Nanobody design against a DUF7662 domain protein

The target was a DUF7662 domain-containing protein from Alphaproteobacteria, possibly one domain of a longer chain.

Target sequence: MSKYDPLRRFLRRRGTKDVLLTFNEIERIIGGFLPKAAEAPGWWSNTQSPERNRIQSAAWLDAGYHAEPCKERERIRFRQNIDPK

Starting nanobody: QVQLVESGGGSVQAGGSLRLSCAASGSGFSVTIMGWYRQAPGKQRELVAAIARNGDTKYADFVKGRFTISRDNAKNTVYLQMNSLKPEDTAVYYCKALVIDIANREVFYDYWGQGTQVTVSS

The site combined helical residues, including Arg13, Glu27, Arg28 and Ile29, with loop residues Lys3, Gly31, Gly32 and Phe33. The nanobody's CDR1 and CDR2 initially faced the loops, and CDR3 the helices. All structures and binding effects described here were computed, not measured.

Each round changed the nanobody and was compared with the template, the best design up to then. Numbering is sequential along each chain and follows no antibody scheme.

Round 1. Ala50→Asn/Ile51→Leu/Phe108→Leu/Asp110→Asn ranked far worse, and the complex could not be modelled reliably. In CDR3, Phe108 had rested against target Arg28 and Ile29, and Asp110 had formed a salt bridge with Arg28. Losing the ring and the charge may have hurt, as may the CDR2 changes beside target Phe33.

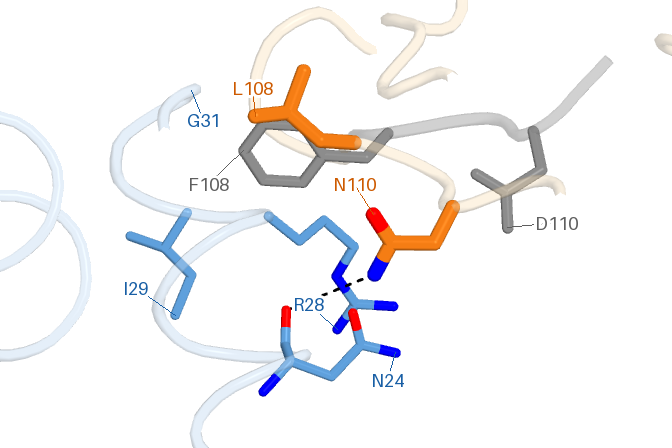
Phe108→Leu and Asp110→Asn near target Arg28 and Ile29, with old side chains gray, new ones orange and target residues blue. These views use one predicted model apiece and draw its polar contacts as dashes; the text counts only contacts that most of the models share.

Round 2. With Ala50→Ile/Thr57→Leu/Lys58→Asn/Glu106→Ser, predicted affinity decreased sharply and no dependable pose emerged. The changes removed the charges that had paired Lys58 with target Glu27 and Glu106 with target Arg13, and added bulk near target Phe33. Their effects could not be separated.

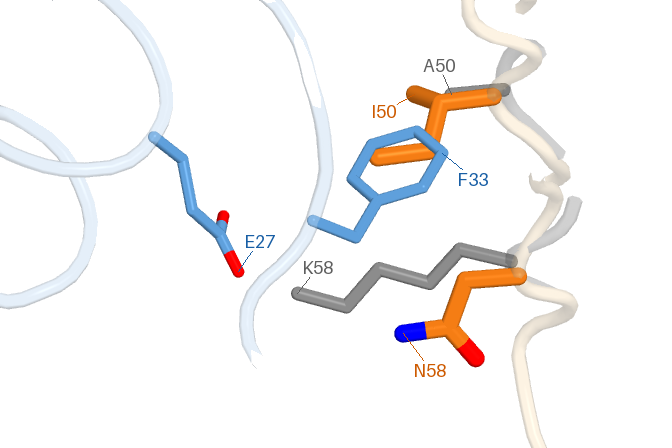
Lys58→Asn and Ala50→Ile near target Glu27 and Phe33, with the variant laid onto the earlier pose.

Round 3. Ile33→Val/Lys96→Ser/Phe108→Tyr/Asp110→Glu also ranked far worse, leaving the binding mode uncertain. Ile33 in CDR1 had covered target Gly31, Gly32 and Phe33, which a shorter valine might reach less well. Any relief from removing Lys96's positive charge near target Arg28 did not rescue the combination.

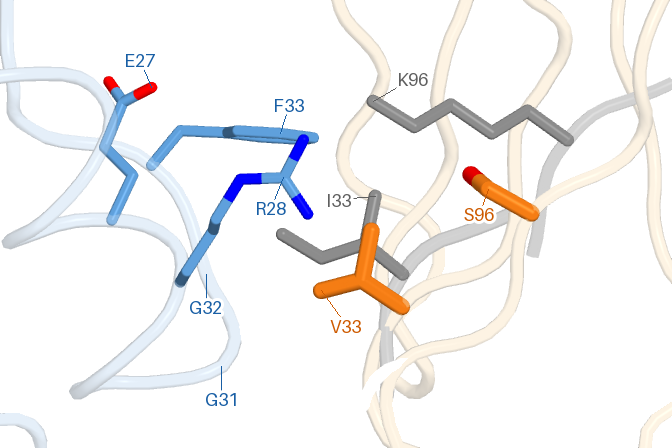
Ile33→Val and Lys96→Ser near target Arg28 and the Gly31–Phe33 loop.

Round 4. Leu98→Trp increased predicted affinity greatly and became the template. Both side chains lay against target Arg28, but a broad indole probably suited arginine's flat, charged end better. The pose also shifted. Nanobody Thr32 gained contact with Arg28 and a hydrogen bond to its backbone, Ile33 traded the target glycines for Glu27, and Ala50 left target Phe33.

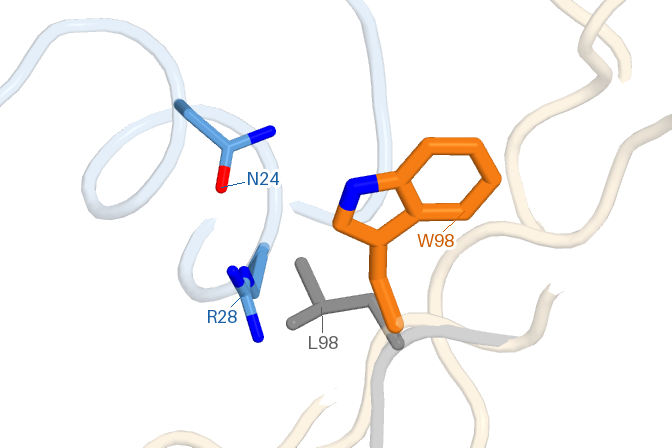
Leu98→Trp beside target Asn24 and Arg28, with the old binder laid onto the new pose.

Round 5. Ile100→Gln ranked far worse, with no trustworthy model of the complex. This CDR3 isoleucine had nestled against target Arg28 and Ile29. Its nonpolar contact apparently mattered in this template, although the position's needs could depend on its neighbours.

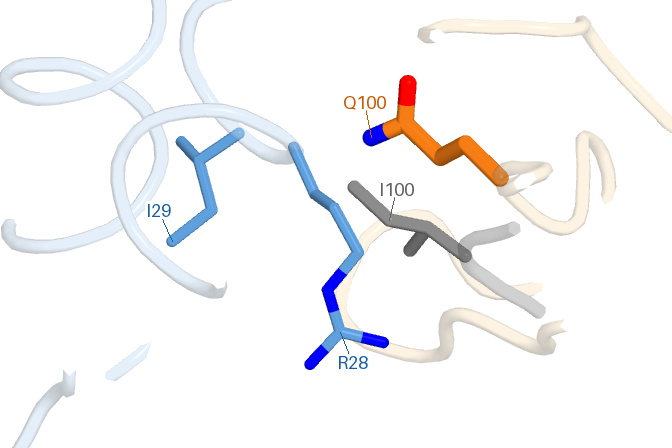
Ile100→Gln beside target Arg28 and Ile29.

Round 6. Arg105→Pro/Tyr109→Pro ranked better and was carried forward. Arg105 had made no lasting contact, whereas Pro105 grazed target Phe10. Position 109 kept its backbone hydrogen bond to target Arg28, and the backbones of Val99 and Phe108 now bonded to Arg28 too. The prolines may have held CDR3 in a suitable shape.

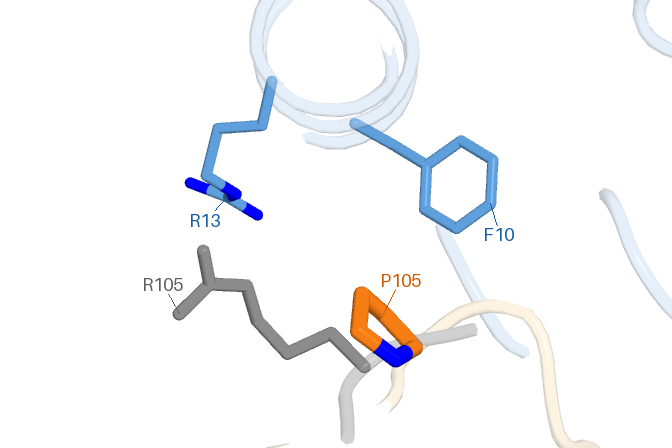
Arg105→Pro near target Phe10 and Arg13.

Round 7. For Ile51→Leu/Asn54→Asp/Asp56→Ala/Pro109→Gly, predicted affinity decreased greatly. In CDR2, Asp54 kept the backbone bond to target Gly31, but Ala56 lost aspartate's salt bridge to target Lys3 and hydrogen bond to the Phe33 backbone. Positions 99 and 109 lost their bonds to target Arg28, perhaps because glycine loosened CDR3.

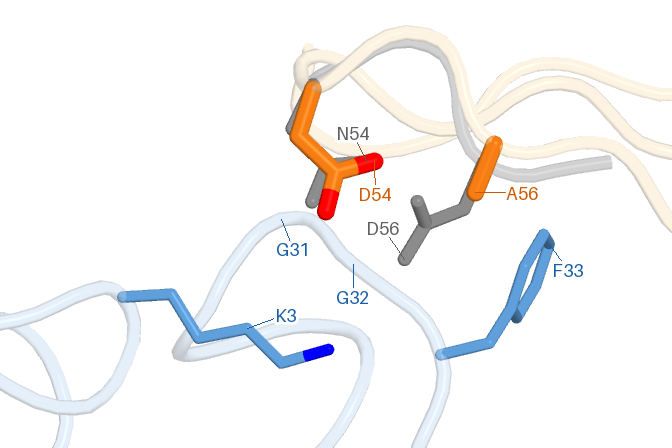
Asn54→Asp and Asp56→Ala near target Lys3, Gly31 and Phe33.

Round 8. Glu106→Asn left the ranking about the same, and the template stayed. Old and new side chains both only brushed target Arg14, so the negative charge seemed to contribute little in this pose.

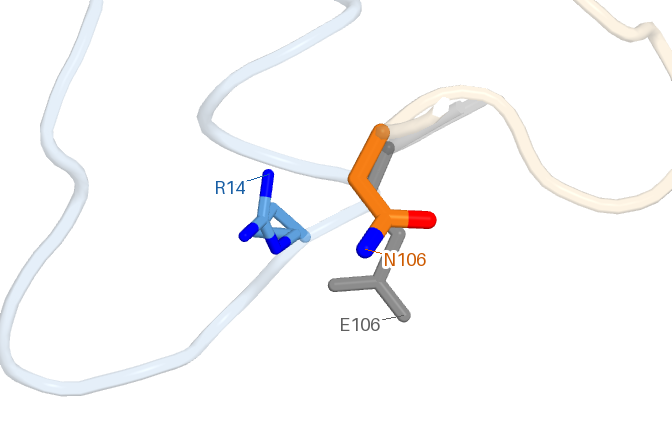
Glu106→Asn beside target Arg14.

Round 9. The reversal Trp98→Leu ranked worse. Leucine still met target Arg28, and Glu106 gained contact with target Arg14, yet this did not compensate. The aromatic ring evidently remained useful with the prolines in place.

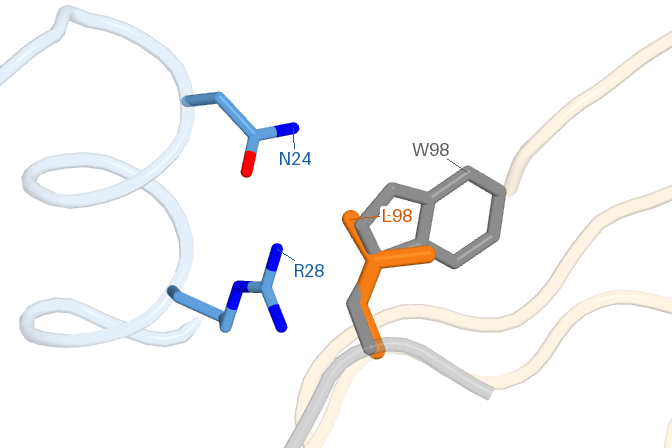
Trp98→Leu beside target Asn24 and Arg28.

Round 10. Ile33→Arg/Ala52→Asn/Asp56→Glu/Ile100→Thr sharply decreased predicted affinity and could not be placed reliably on the target. Ile33 had touched target Glu27, Arg28 and Phe33, and Ala52 had sat against target Gly32 and Phe33. Larger polar groups may have fitted poorly there, with the new arginine possibly repelled by Arg28.

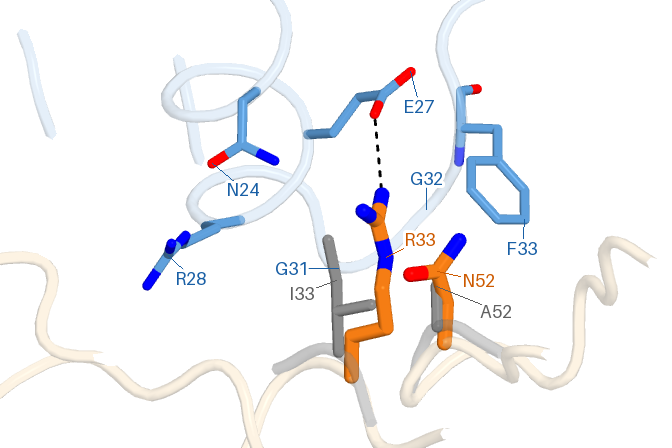
Ile33→Arg and Ala52→Asn near target Glu27, Arg28, Gly32 and Phe33.

Round 11. Ile33→Gln/Thr57→Val/Pro105→Ala/Asp110→Glu ranked worse. Gln33 hydrogen-bonded to target Asn24 and still reached Phe33, but gave up Glu27 and Arg28, while Thr32 lost its bond to the Arg28 backbone. These losses may have outweighed Ala105's closer contact with target Phe10. Glu110 preserved the salt bridge to Arg28.

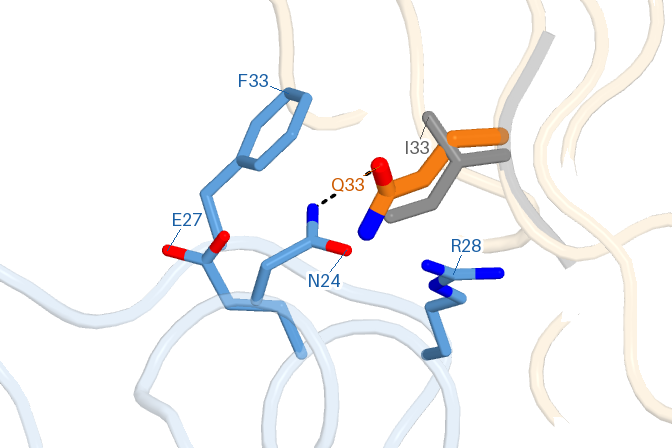
Ile33→Gln among target Asn24, Glu27, Arg28 and Phe33.

Round 12. Val99→Thr/Ile100→Gln/Asp101→Gly/Glu106→Asn increased predicted affinity and became the template. Thr99 kept the backbone bond to target Arg28, Gln100 retained Ile29 but left Arg28, and position 101 remained without steady contact. Asn106 now lay against target Arg14 and hydrogen-bonded to it. Alone, in earlier templates, Gln100 had been harmful and Asn106 neutral, so their effects probably depended on the surrounding loop.

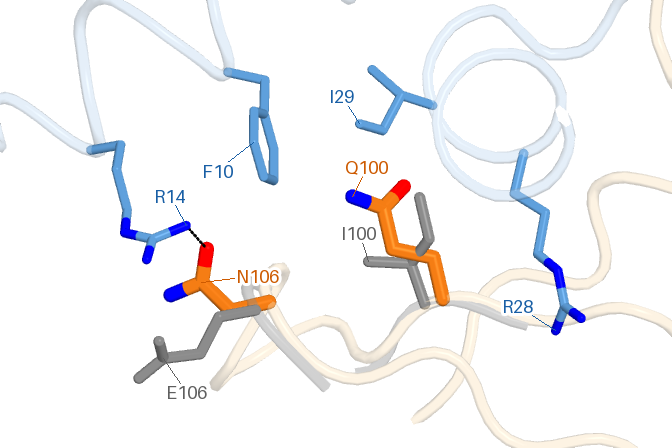
Ile100→Gln and Glu106→Asn near target Arg14, Arg28 and Ile29.

Round 13. Ala52→Leu/Asn54→Pro ranked far worse. Leu52 extended its contact to target Gly31, and Arg53 gained a hydrogen bond to that glycine's backbone. However, proline has no backbone NH to donate, and position 54 lost its own bond to Gly31. Asp56's salt bridge to target Lys3 and Thr32's bond to Arg28 also disappeared, suggesting wider displacement.

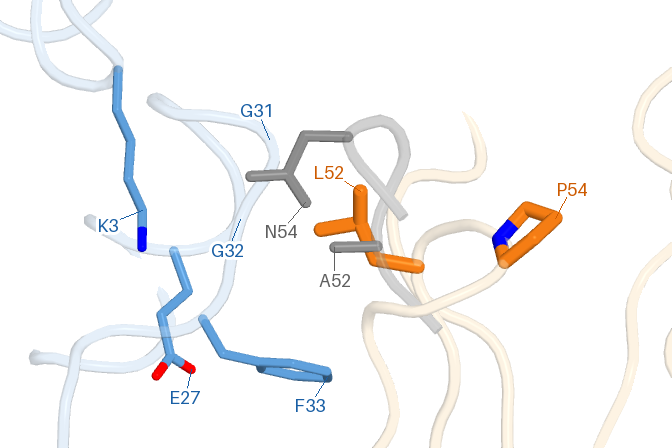
Ala52→Leu and Asn54→Pro near target Lys3 and the Gly31–Phe33 loop.

Round 14. Predicted affinity decreased greatly with Arg53→Ser/Trp98→Leu/Thr99→Val/Pro109→Tyr, and no credible pose was found. Arg53's backbone had bonded to target Gly31, and the other positions had all engaged target Arg28. Losing tryptophan probably contributed, given round 9.

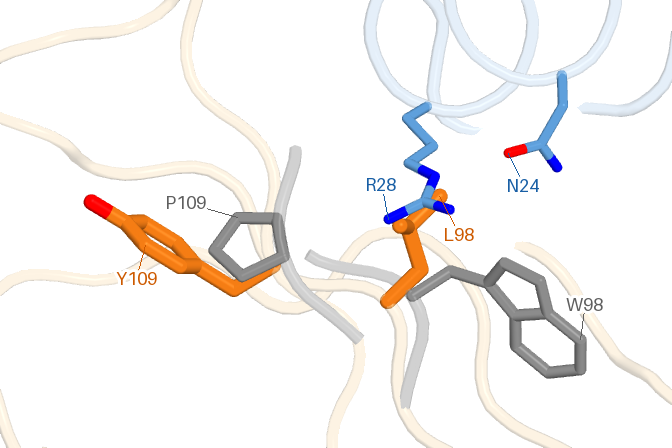
Trp98→Leu and Pro109→Tyr near target Asn24 and Arg28, with the variant laid onto the earlier pose.

Round 15. Lys58→Leu/Thr99→Glu/Pro105→Arg/Asp110→Trp ranked far worse, its placement unresolved. Lys58 had leaned on target Phe33, and Pro105 on target Phe10 and Arg13. Arg105 could have brought like charges together, while Trp110 could not replace aspartate's salt bridge to target Arg28.

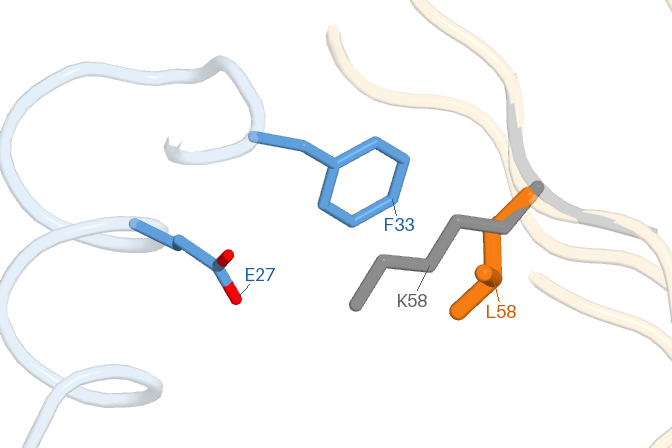
Lys58→Leu near target Glu27 and Phe33, with the variant laid onto the earlier pose.

Round 16. Asp56→Glu left predicted affinity essentially unchanged and was not adopted. The longer acid preserved the salt bridge to target Lys3, the contact with Phe33 and the bond to its backbone. Either length seemed to fit.

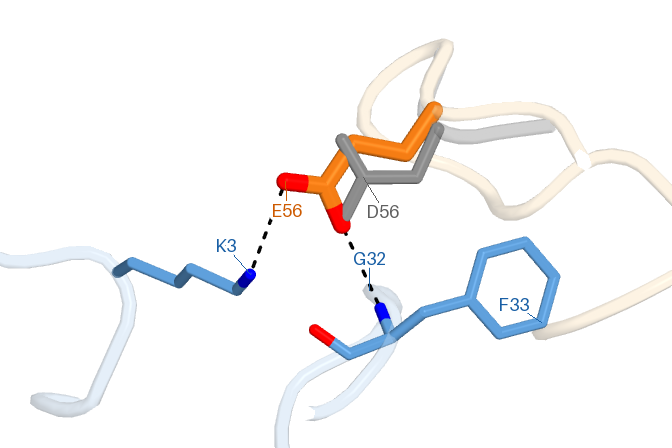
Asp56→Glu near target Lys3, Gly32 and Phe33.

Round 17. Thr32→Glu/Ala52→Met ranked worse. Glu32 still touched target Arg28 but lost threonine's hydrogen bond to its backbone, which a carboxylate cannot donate. Met52 reached further, to target Glu27 and Gly31, while nanobody Ile33 lost Glu27 and Asn54 lost Gly31. The added bulk may have displaced these neighbours.

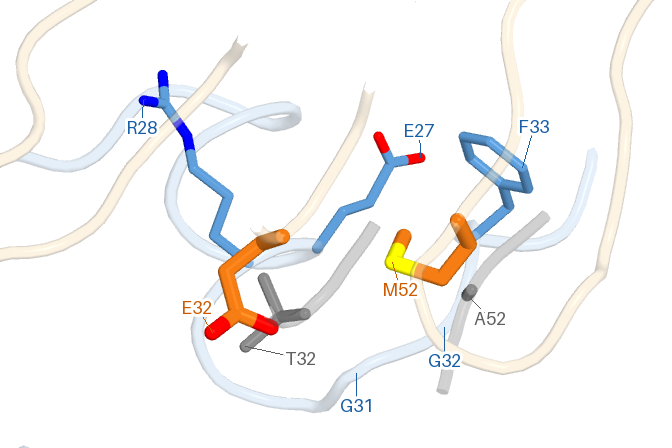
Ala52→Met and Thr32→Glu near target Glu27, Arg28 and the Gly31–Phe33 loop.

Round 18. Phe108→Tyr/Pro109→Glu decreased predicted affinity sharply. Tyr108 gained a hydrogen bond to target Glu25 but lost contact with Phe10 and Ile29, and neither changed position kept its backbone bond to target Arg28. The hydroxyl may have drawn the ring out of its nonpolar seat, or losing proline may have relaxed the loop.

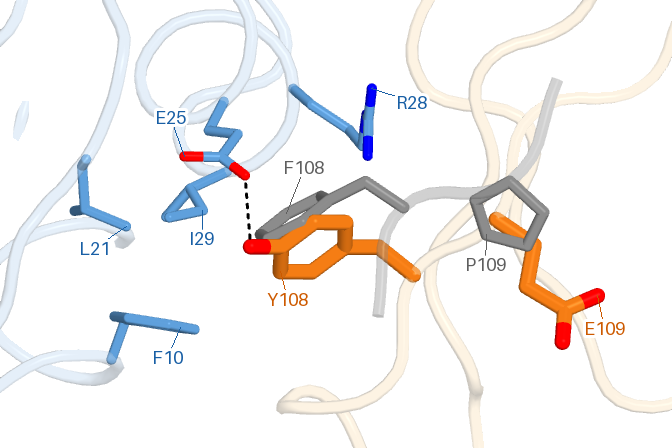
Phe108→Tyr and Pro109→Glu near target Phe10, Glu25, Arg28 and Ile29.

The best design overall came from round 12 and included the changes from rounds 4 and 6. It ranked far better than the start, with a confidently predicted interface.

Final nanobody: QVQLVESGGGSVQAGGSLRLSCAASGSGFSVTIMGWYRQAPGKQRELVAAIARNGDTKYADFVKGRFTISRDNAKNTVYLQMNSLKPEDTAVYYCKAWTQGIANPNVFPDYWGQGTQVTVSS

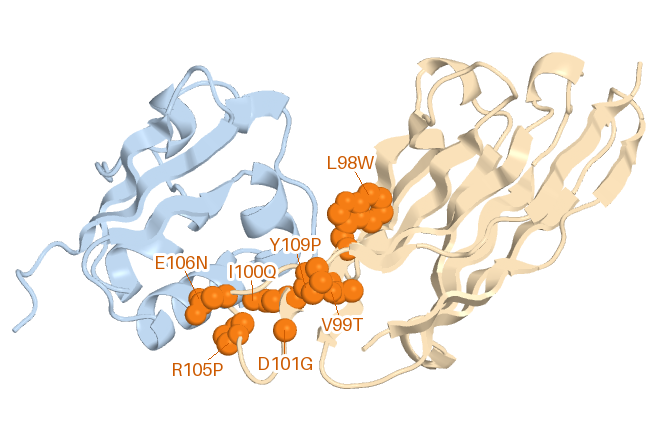
The final complex, with the target pale blue, the nanobody pale orange and side chains that differ from the start as orange spheres.

The predictions favored a binder built around target Arg28, with tryptophan at 98, an acid at 110, and backbone hydrogen bonds from CDR3 positions 99, 108 and 109. Thr32 supplied a hydroxyl suited to the Arg28 backbone, and Ile33 a nonpolar surface spanning target Arg28 and Phe33. Phe108 covered target Phe10 and Ile29, while prolines at 105 and 109 helped as a pair. Along the target's Gly31–Phe33 loop, the models preferred a small residue at 52, a backbone able to hydrogen-bond at 54, and either acid at 56 facing target Lys3.

The predictions argued against leucine at 98 and against introducing glutamine at 100 without the accompanying loop changes. More tentatively, since these were tested only in combinations, they disfavored bulk at 52, proline at 54, polar residues at 33, tyrosine at 108, and removing the acid at 56 or 110 or the proline at 109.